# A helical minibinder against a Variovorax MPN domain protein

The starting design is a 77-residue helical minibinder that the prediction cannot place reliably on its target, an MPN domain-containing protein from Variovorax. All structures and binding effects described here are computed, with none measured.

Target sequence, possibly one domain of the protein: MAYLKELKVTFTHKRVDDDLLSRPVDSPEQVYALFKDMQNEAKEKVVVLHLNPQLEILSYEVASIGSAKATLMEPVELYRNAMLARASSLIVVHNHPSGHCQPSDADISIAMRLHELGVIHGMPLQDFIIIGDDEYCSFREEKRFR

Starting binder: RRIESVEEIADEFDEAERRVAGQPDRAIARVIFLREFLDVSERISPEQRQAAIEIFQAAVARSLRRADEIAEFLRRQ

Here is the predicted structure of the unmutated complex.
């Protein structure tokens, strides 16, 4: 008797406000409104948004809980999942349980690496957004990607 | 395991291109290439990085076009 592994990949559906999904992402405020409840998470969490060529949100992945930054140091899995979702570009959303949205040196290093890899292999990082208590920091708004 | 010439960089990506030559799935091809790019990046000097990026992007573009052609052929069967 032998065993053969079966790989399954599925999507679950989460109910959201139709207005947020019915139009292209054009500001970090729109993303913040959608993921604001991440500020209530007790642990660091990383969410990766999958965008189509029109910058509409196709899906999202919770990429890490707890040791969030370790997952972002291994980018092949992140990009593989995005490609399975048929993403053209990404937005990363990350919370700080401290309530302060200022990026750490590790956040900056990771965001800049994902930005560079996105340019290199054709899956751009549109923004990296950090959520604090009723506030957010956007790498795109702060012009950190140049 | 250092890579010392642009020709060696091209050889690494040519091998990746051969591994995906019959592949109709763009995502599989891109994952294989991304893994190879990360490996090559650890083994080259900073002066070679731009050349590696250009060679990589050309090889990926060729492989994705081939994947699209294979996928189209299979849809017609």
């Amino acid at each position: 008797m032998a065993y053969l592994k079966e790989l399954k990949v599925t999507f679950t559906h989460k109910r959201v406000d139709d207005d947020l999904l019915s139009r292209p992402v054009d500001s970090p405020e729109q993303v913040y409104a959608l993921f604001k409840d991440m500020q209530n998470e007790a642990k660091e969490k990383v969410v990766v948004l999958h965008l189509n060529p029109q910058l509409e949100i196709l899906s999202y992945e919770v990429a890490s809980i707890g040791s969030a930054k370790a997952t972002l140091m291994e980018p092949v899995e992140l990009y593989r999942n995005a490609m399975l979702a048929r993403a053209s570009s990404l937005i990363v959303v990350h919370n700080h349980p401290s309530g302060h949205c200022q990026p750490s040196d590790a956040d900056i290093s990771i965001a800049m690496r994902l930005h560079e890899l996105g340019v290199i292999h054709g899956m751009p990082l549109q923004d990296f957004i950090i959520i604090g208590d009723d506030e957010y920091c956007s790498f795109r708004e702060e012009k950190r990607f140049r | 395991r250092r890579i010392e010439s642009v020709e060696e960089i091209a050889d690494e990506f040519d091998e990746a291109e051969r591994r995906v030559a019959g592949q109709p799935d763009r995502a599989i091809a891109r994952v294989i290439f991304l893994r190879e790019f990360l490996d090559v990046s650890e083994r080259i000097s900073p002066e070679q990085r731009q050349a590696a990026i250009e060679i990589f992007q050309a090889a990926v573009a060729r492989s994705l076009r081939r994947a699209d052609e294979i996928a189209e052929f299979l849809r017609r069967q």

Each trial mutates the working design, meaning the best binder so far.

## The binder's second helix

Trial 1 changes Arg30 to Leu, at a position with no dependable contacts to read. The variant is a poorer predicted binder and is dropped. Its placement is also uncertain, so the structure offers no explanation.

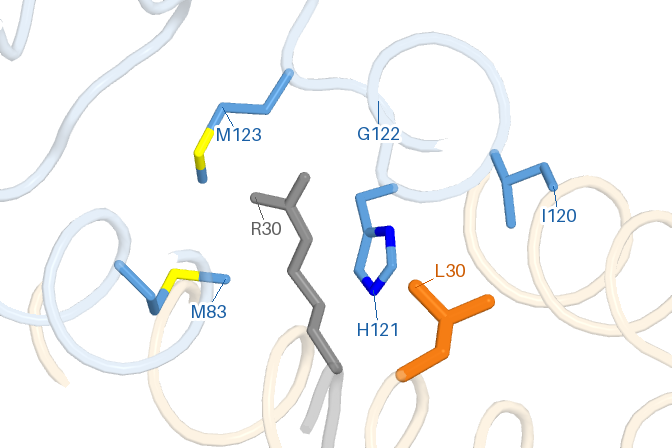
Arg30 to Leu near target Met83 and His121, with the old side chain gray, the new one orange and target residues blue. Each close-up shows one of several predicted models, with close polar atoms joined by dashes; the text goes by what most predictions agree on, which may be fewer bonds.

Trial 2 changes Leu38 to Ile, again with the old contacts unknown. The mutation is predicted to improve binding and is kept. Ile38 grazes target Pro75, Val76, Arg113 and Leu117. Its different branching may suit this largely nonpolar patch, though such light contact is thin evidence.

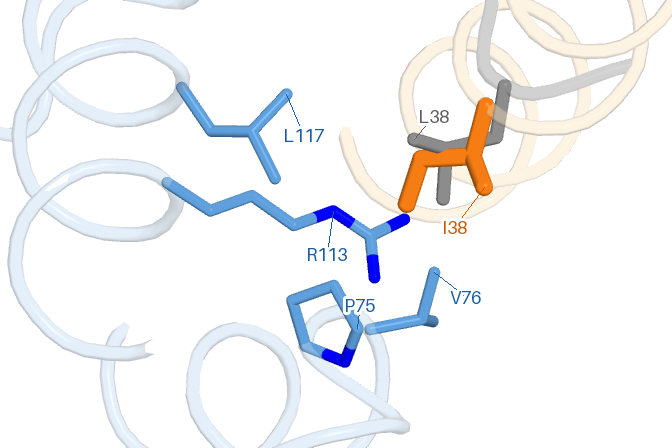
Leu38 to Ile beside target Pro75, Val76, Arg113 and Leu117.

Trial 3 changes Arg35, which rests against target Val76, to Glu. The modelled interface improves greatly, and Glu35 joins the working design. It forms a salt bridge with target Arg80, so reversing the charge probably turns repulsion into attraction. Binder Ala27 also meets target Arg86, and binder Val31 meets target Met83 and Leu84, while binder Phe37 leaves target Leu117.

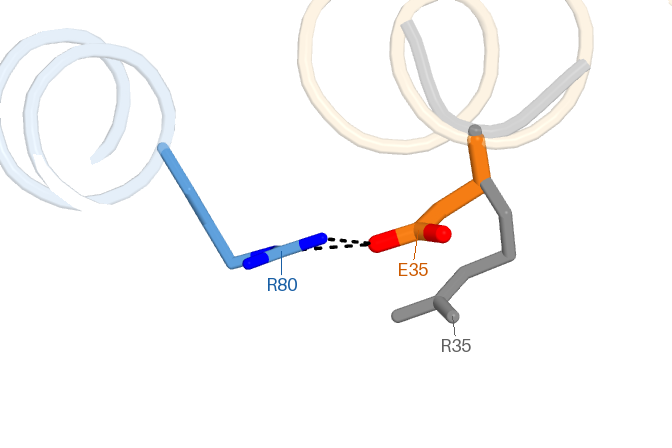
Arg35 to Glu beside target Arg80, with the old binder laid onto the new pose.

Trial 4 changes Arg30 to His. In the working design, the arginine lies against target Met83 and hydrogen bonds to the target backbone at His121 and Gly122. The variant comes out far behind in the prediction. His30 keeps Met83 and bonds to both backbone and side chain of His121, but loses Gly122. Nearby packing shifts too, suggesting that a short, rigid ring fits poorly here.

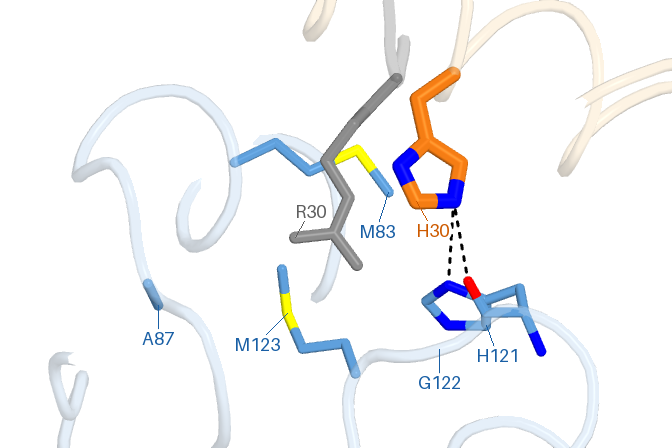
Arg30 to His near target Met83, His121 and Gly122.

Trial 5 changes Ala29, which has no lasting contact with the target, to Val. This is predicted to be strongly deleterious. Val29 makes no steady contact either, yet binder Ala27, Val31 and Leu34 lose target Arg86, Leu84 and Val76, respectively. Valine branches close to the backbone and favors helices less than alanine, so it may disturb how this helix sits.

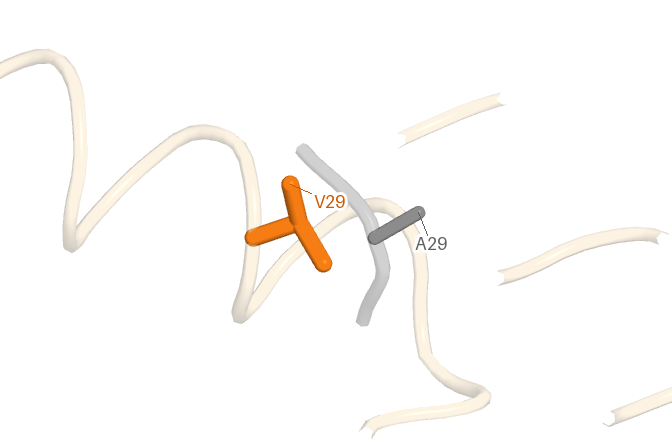
Ala29 to Val, with no target residue close enough to draw.

Trial 6 changes Glu35, the salt-bridge partner of target Arg80, to Gln. The result is a much poorer predicted binder, and Glu35 stays. Gln35 leans on target Val76, and the salt bridge is gone. Because the side chains are nearly the same shape, the negative charge is probably what matters.

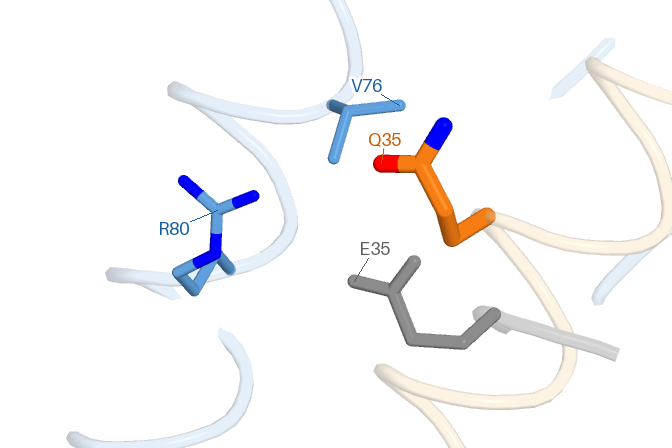
Glu35 to Gln beside target Val76 and Arg80.

Trial 7 changes Phe37, which sits against target Ile120 and His121, to Ile. The mutation is predicted to impair binding severely. The binder can no longer be placed with confidence, perhaps because isoleucine lacks the reach and flat face of the ring.

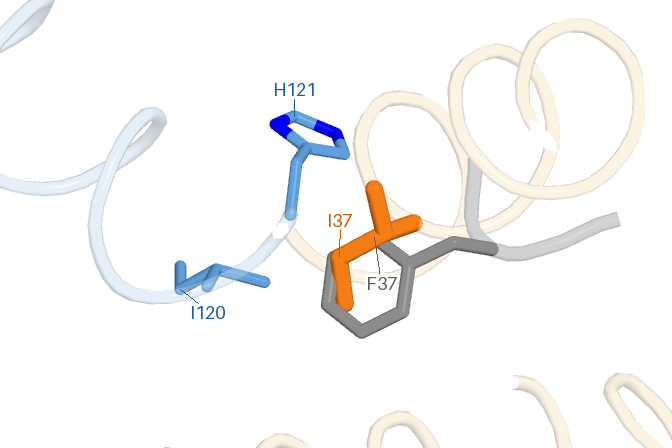
Phe37 to Ile near target Ile120 and His121.

Trial 8 changes Ile38, now nestled against target Val76, to Phe. The variant comes out ahead in the prediction and becomes the working design. Phe38 keeps Val76 and adds target Pro75 and Leu117, so the larger side chain probably fills this hydrophobic patch more completely.

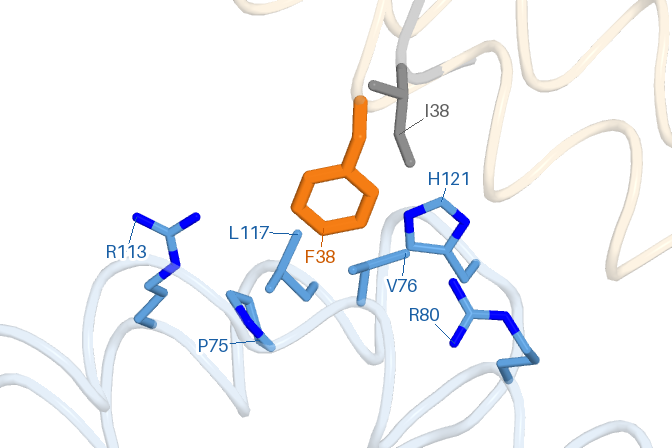
Ile38 to Phe beside target Pro75, Val76 and Leu117.

## Around target Met83, Ile120 and His121

Trial 9 changes Arg30 to Gln, replacing the side chain that touches target Met83 and bonds to the target backbone at His121 and Gly122. The mutation is predicted to be neutral, and Arg30 is retained. Gln30 keeps only the Met83 contact, which suggests that those hydrogen bonds and the positive charge are dispensable.

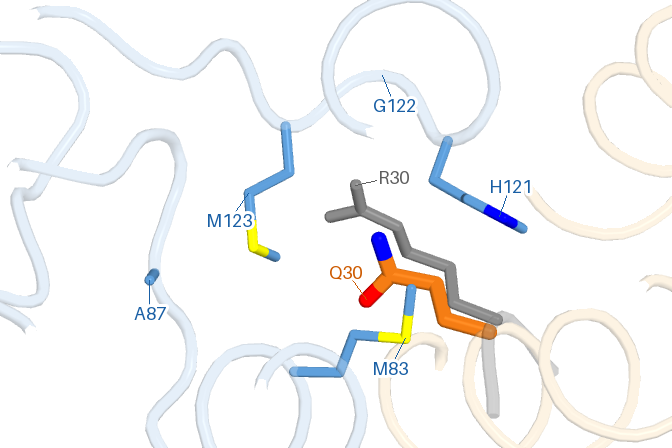
Arg30 to Gln near target Met83, His121 and Gly122.

Trial 10 changes Gln57 to Met in the binder's third helix. The glutamine hydrogen bonds to the target backbone at Val119 and Ile120. The modelled interface deteriorates sharply, and no reliable placement remains. Methionine is similar in length but cannot donate hydrogen bonds, so the amide may be an anchor for this helix.

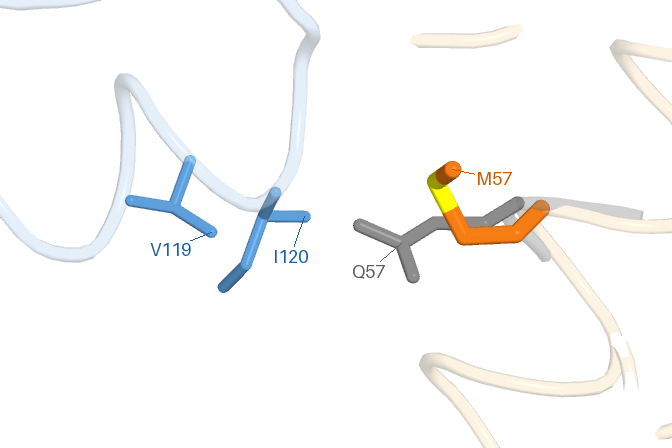
Gln57 to Met near target Val119 and Ile120, with the variant laid onto the earlier design's pose.

Trial 11 changes Phe56, which lies against target Ile120 and His121, to Gln. Predicted binding is about the same, and Phe56 stays. Gln56 only brushes those residues, implying that close packing from this position contributes little.

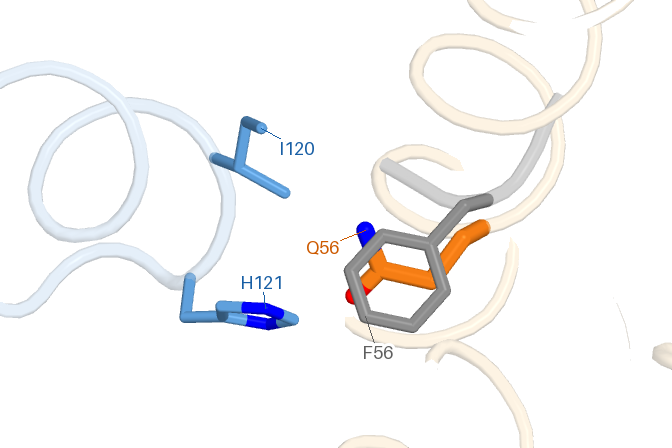
Phe56 to Gln beside target Ile120 and His121.

Trial 12 changes Leu34 to Phe in the second helix. The leucine sits among target Val76, Tyr79, Arg80, Met83 and His121. The variant is a far poorer predicted binder. Phe34 keeps all but Arg80, and binder Gln57 loses its hydrogen bond to target Val119. The ring is probably too bulky for this enclosed site.

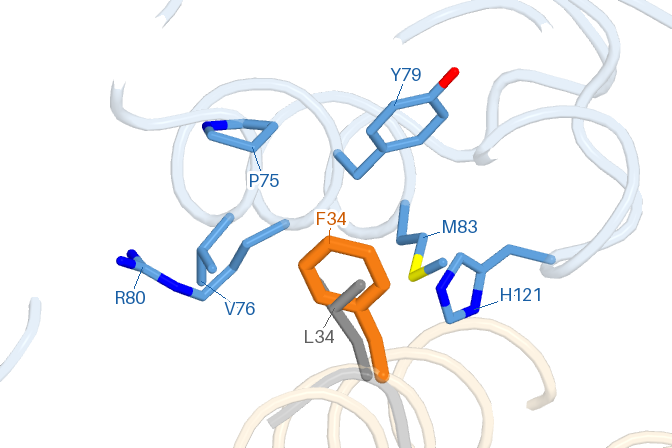
Leu34 to Phe among target Val76, Tyr79, Arg80, Met83 and His121.

Trial 13 changes Phe56 to Trp, enlarging the side chain that meets target Ile120 and His121. This is predicted to impair binding greatly. Trp56 touches the same residues, but binder Gln57 loses its bond to target Val119. Since glutamine is tolerated at position 56, excess bulk is the likely problem.

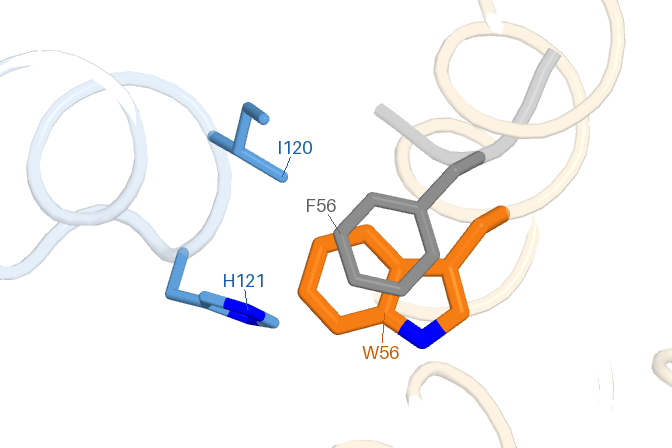
Phe56 to Trp beside target Ile120 and His121.

Trial 14 changes Arg30 to Ser, shortening the side chain that reaches target Met83, His121 and Gly122. The variant comes out behind in the prediction. Ser30 touches Met83 without the backbone bonds, just as Gln30 does, so contacts alone do not explain the difference. Serine may cover less surface or support the helix less well.

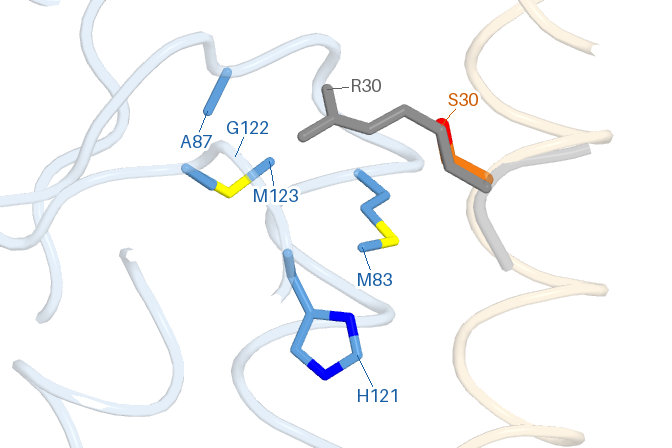
Arg30 to Ser near target Met83, His121 and Gly122.

## The His121 region and binder positions beyond it

Trial 15 changes Ser63, a third-helix residue with no persistent target contact, to Ala. The prediction is essentially unchanged, and Ser63 remains. Ala63 likewise finds no partner, as expected of a small residue outside the interface.

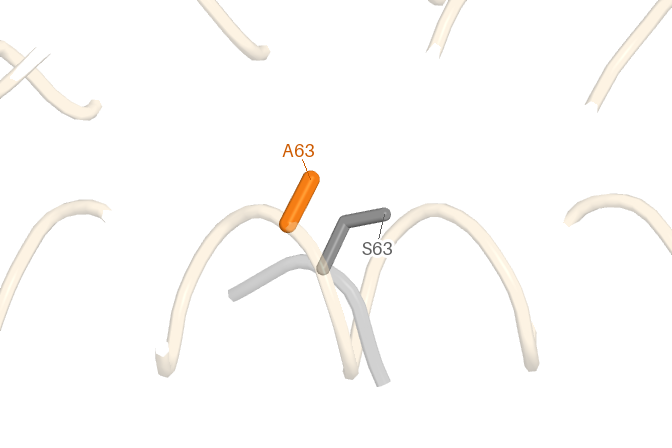
Ser63 to Ala, with no target residue close enough to draw.

Trial 16 changes Phe37, in contact with target Ile120 and His121, to Trp. The variant comes out level in the prediction and is not adopted. Trp37 preserves both contacts. Taken with the isoleucine result, this suggests that the position needs an aromatic face and has room for a larger one.

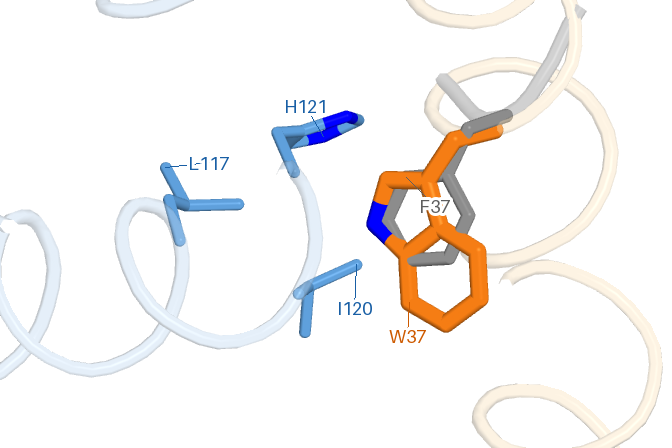
Phe37 to Trp near target Leu117, Ile120 and His121.

Trial 17 changes Val60, which does not steadily touch the target, to Gln. This is predicted to be neutral, so Val60 stays. Gln60 skims target His121, and binder Gln57 loses its bond to target Val119. That loss alone is therefore unlikely to explain the setbacks with Phe34 and Trp56 in the binder.

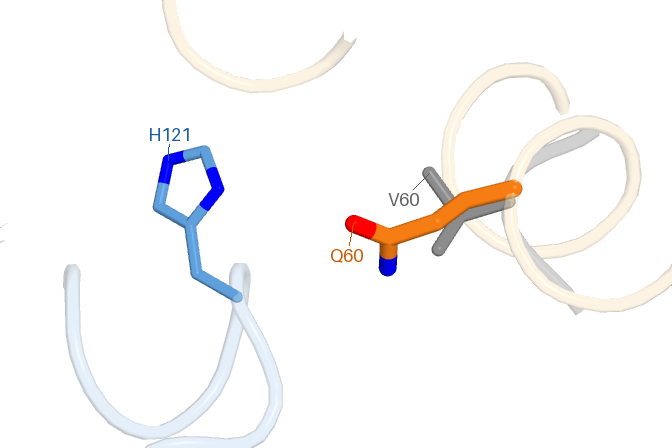
Val60 to Gln beside target His121.

Trial 18 changes Arg30 to Val, at the position touching target Met83 and the backbone of His121 and Gly122. The mutation is predicted to be strongly deleterious, and the binder's placement becomes uncertain. Across the variants here, long, flexible, polar side chains seem to suit best, whereas valine is short, branched and less at home in a helix.

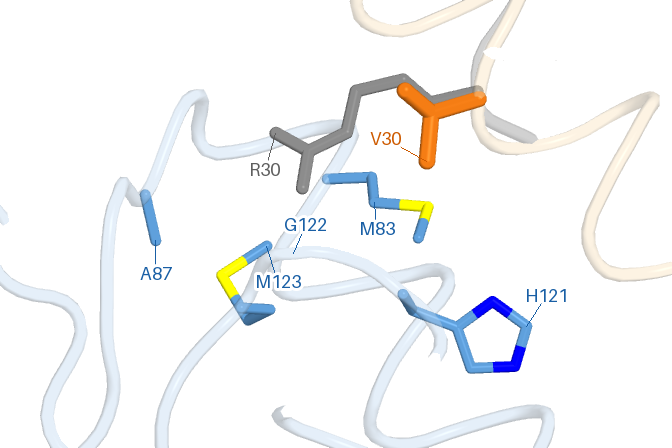
Arg30 to Val near target Met83, His121 and Gly122, with the variant laid onto the earlier design's pose.

## The whole interface

The best design in the series carries Arg35 to Glu and Leu38 to Phe, the latter by way of Ile. It is a far better predicted binder than the start, with a confidently modelled interface.

Final binder: RRIESVEEIADEFDEAERRVAGQPDRAIARVIFLEEFFDVSERISPEQRQAAIEIFQAAVARSLRRADEIAEFLRRQ

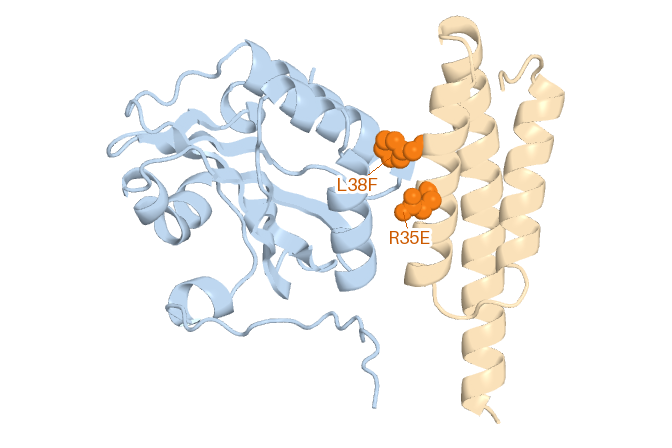
The final complex, with the target pale blue, the binder pale orange and side chains that differ from the start as orange spheres.

The predictions favor a binder whose second helix carries most of the packing. They prefer a leucine-sized residue at 34, an aromatic ring at 37 against target Ile120 and His121, and phenylalanine at 38 against target Pro75, Val76 and Leu117. Around this core, they favor a negative charge at 35 facing target Arg80, arginine or glutamine at 30 along target Met83, and glutamine at 57 to bond with the target backbone.

Other modelled contacts are untested by mutation. Binder Asp25 and Arg49 form salt bridges with target Arg86 and Glu116, respectively, while binder Ala27, Val31 and Ile53 add packing.

On the binder, the predictions argue against extra bulk at 34 or 56, arginine or glutamine at 35, isoleucine at 37, methionine at 57, and short, nonpolar or ring-bearing residues at 30. They also disfavor valine at 29, even though that position makes no steady contact with the target.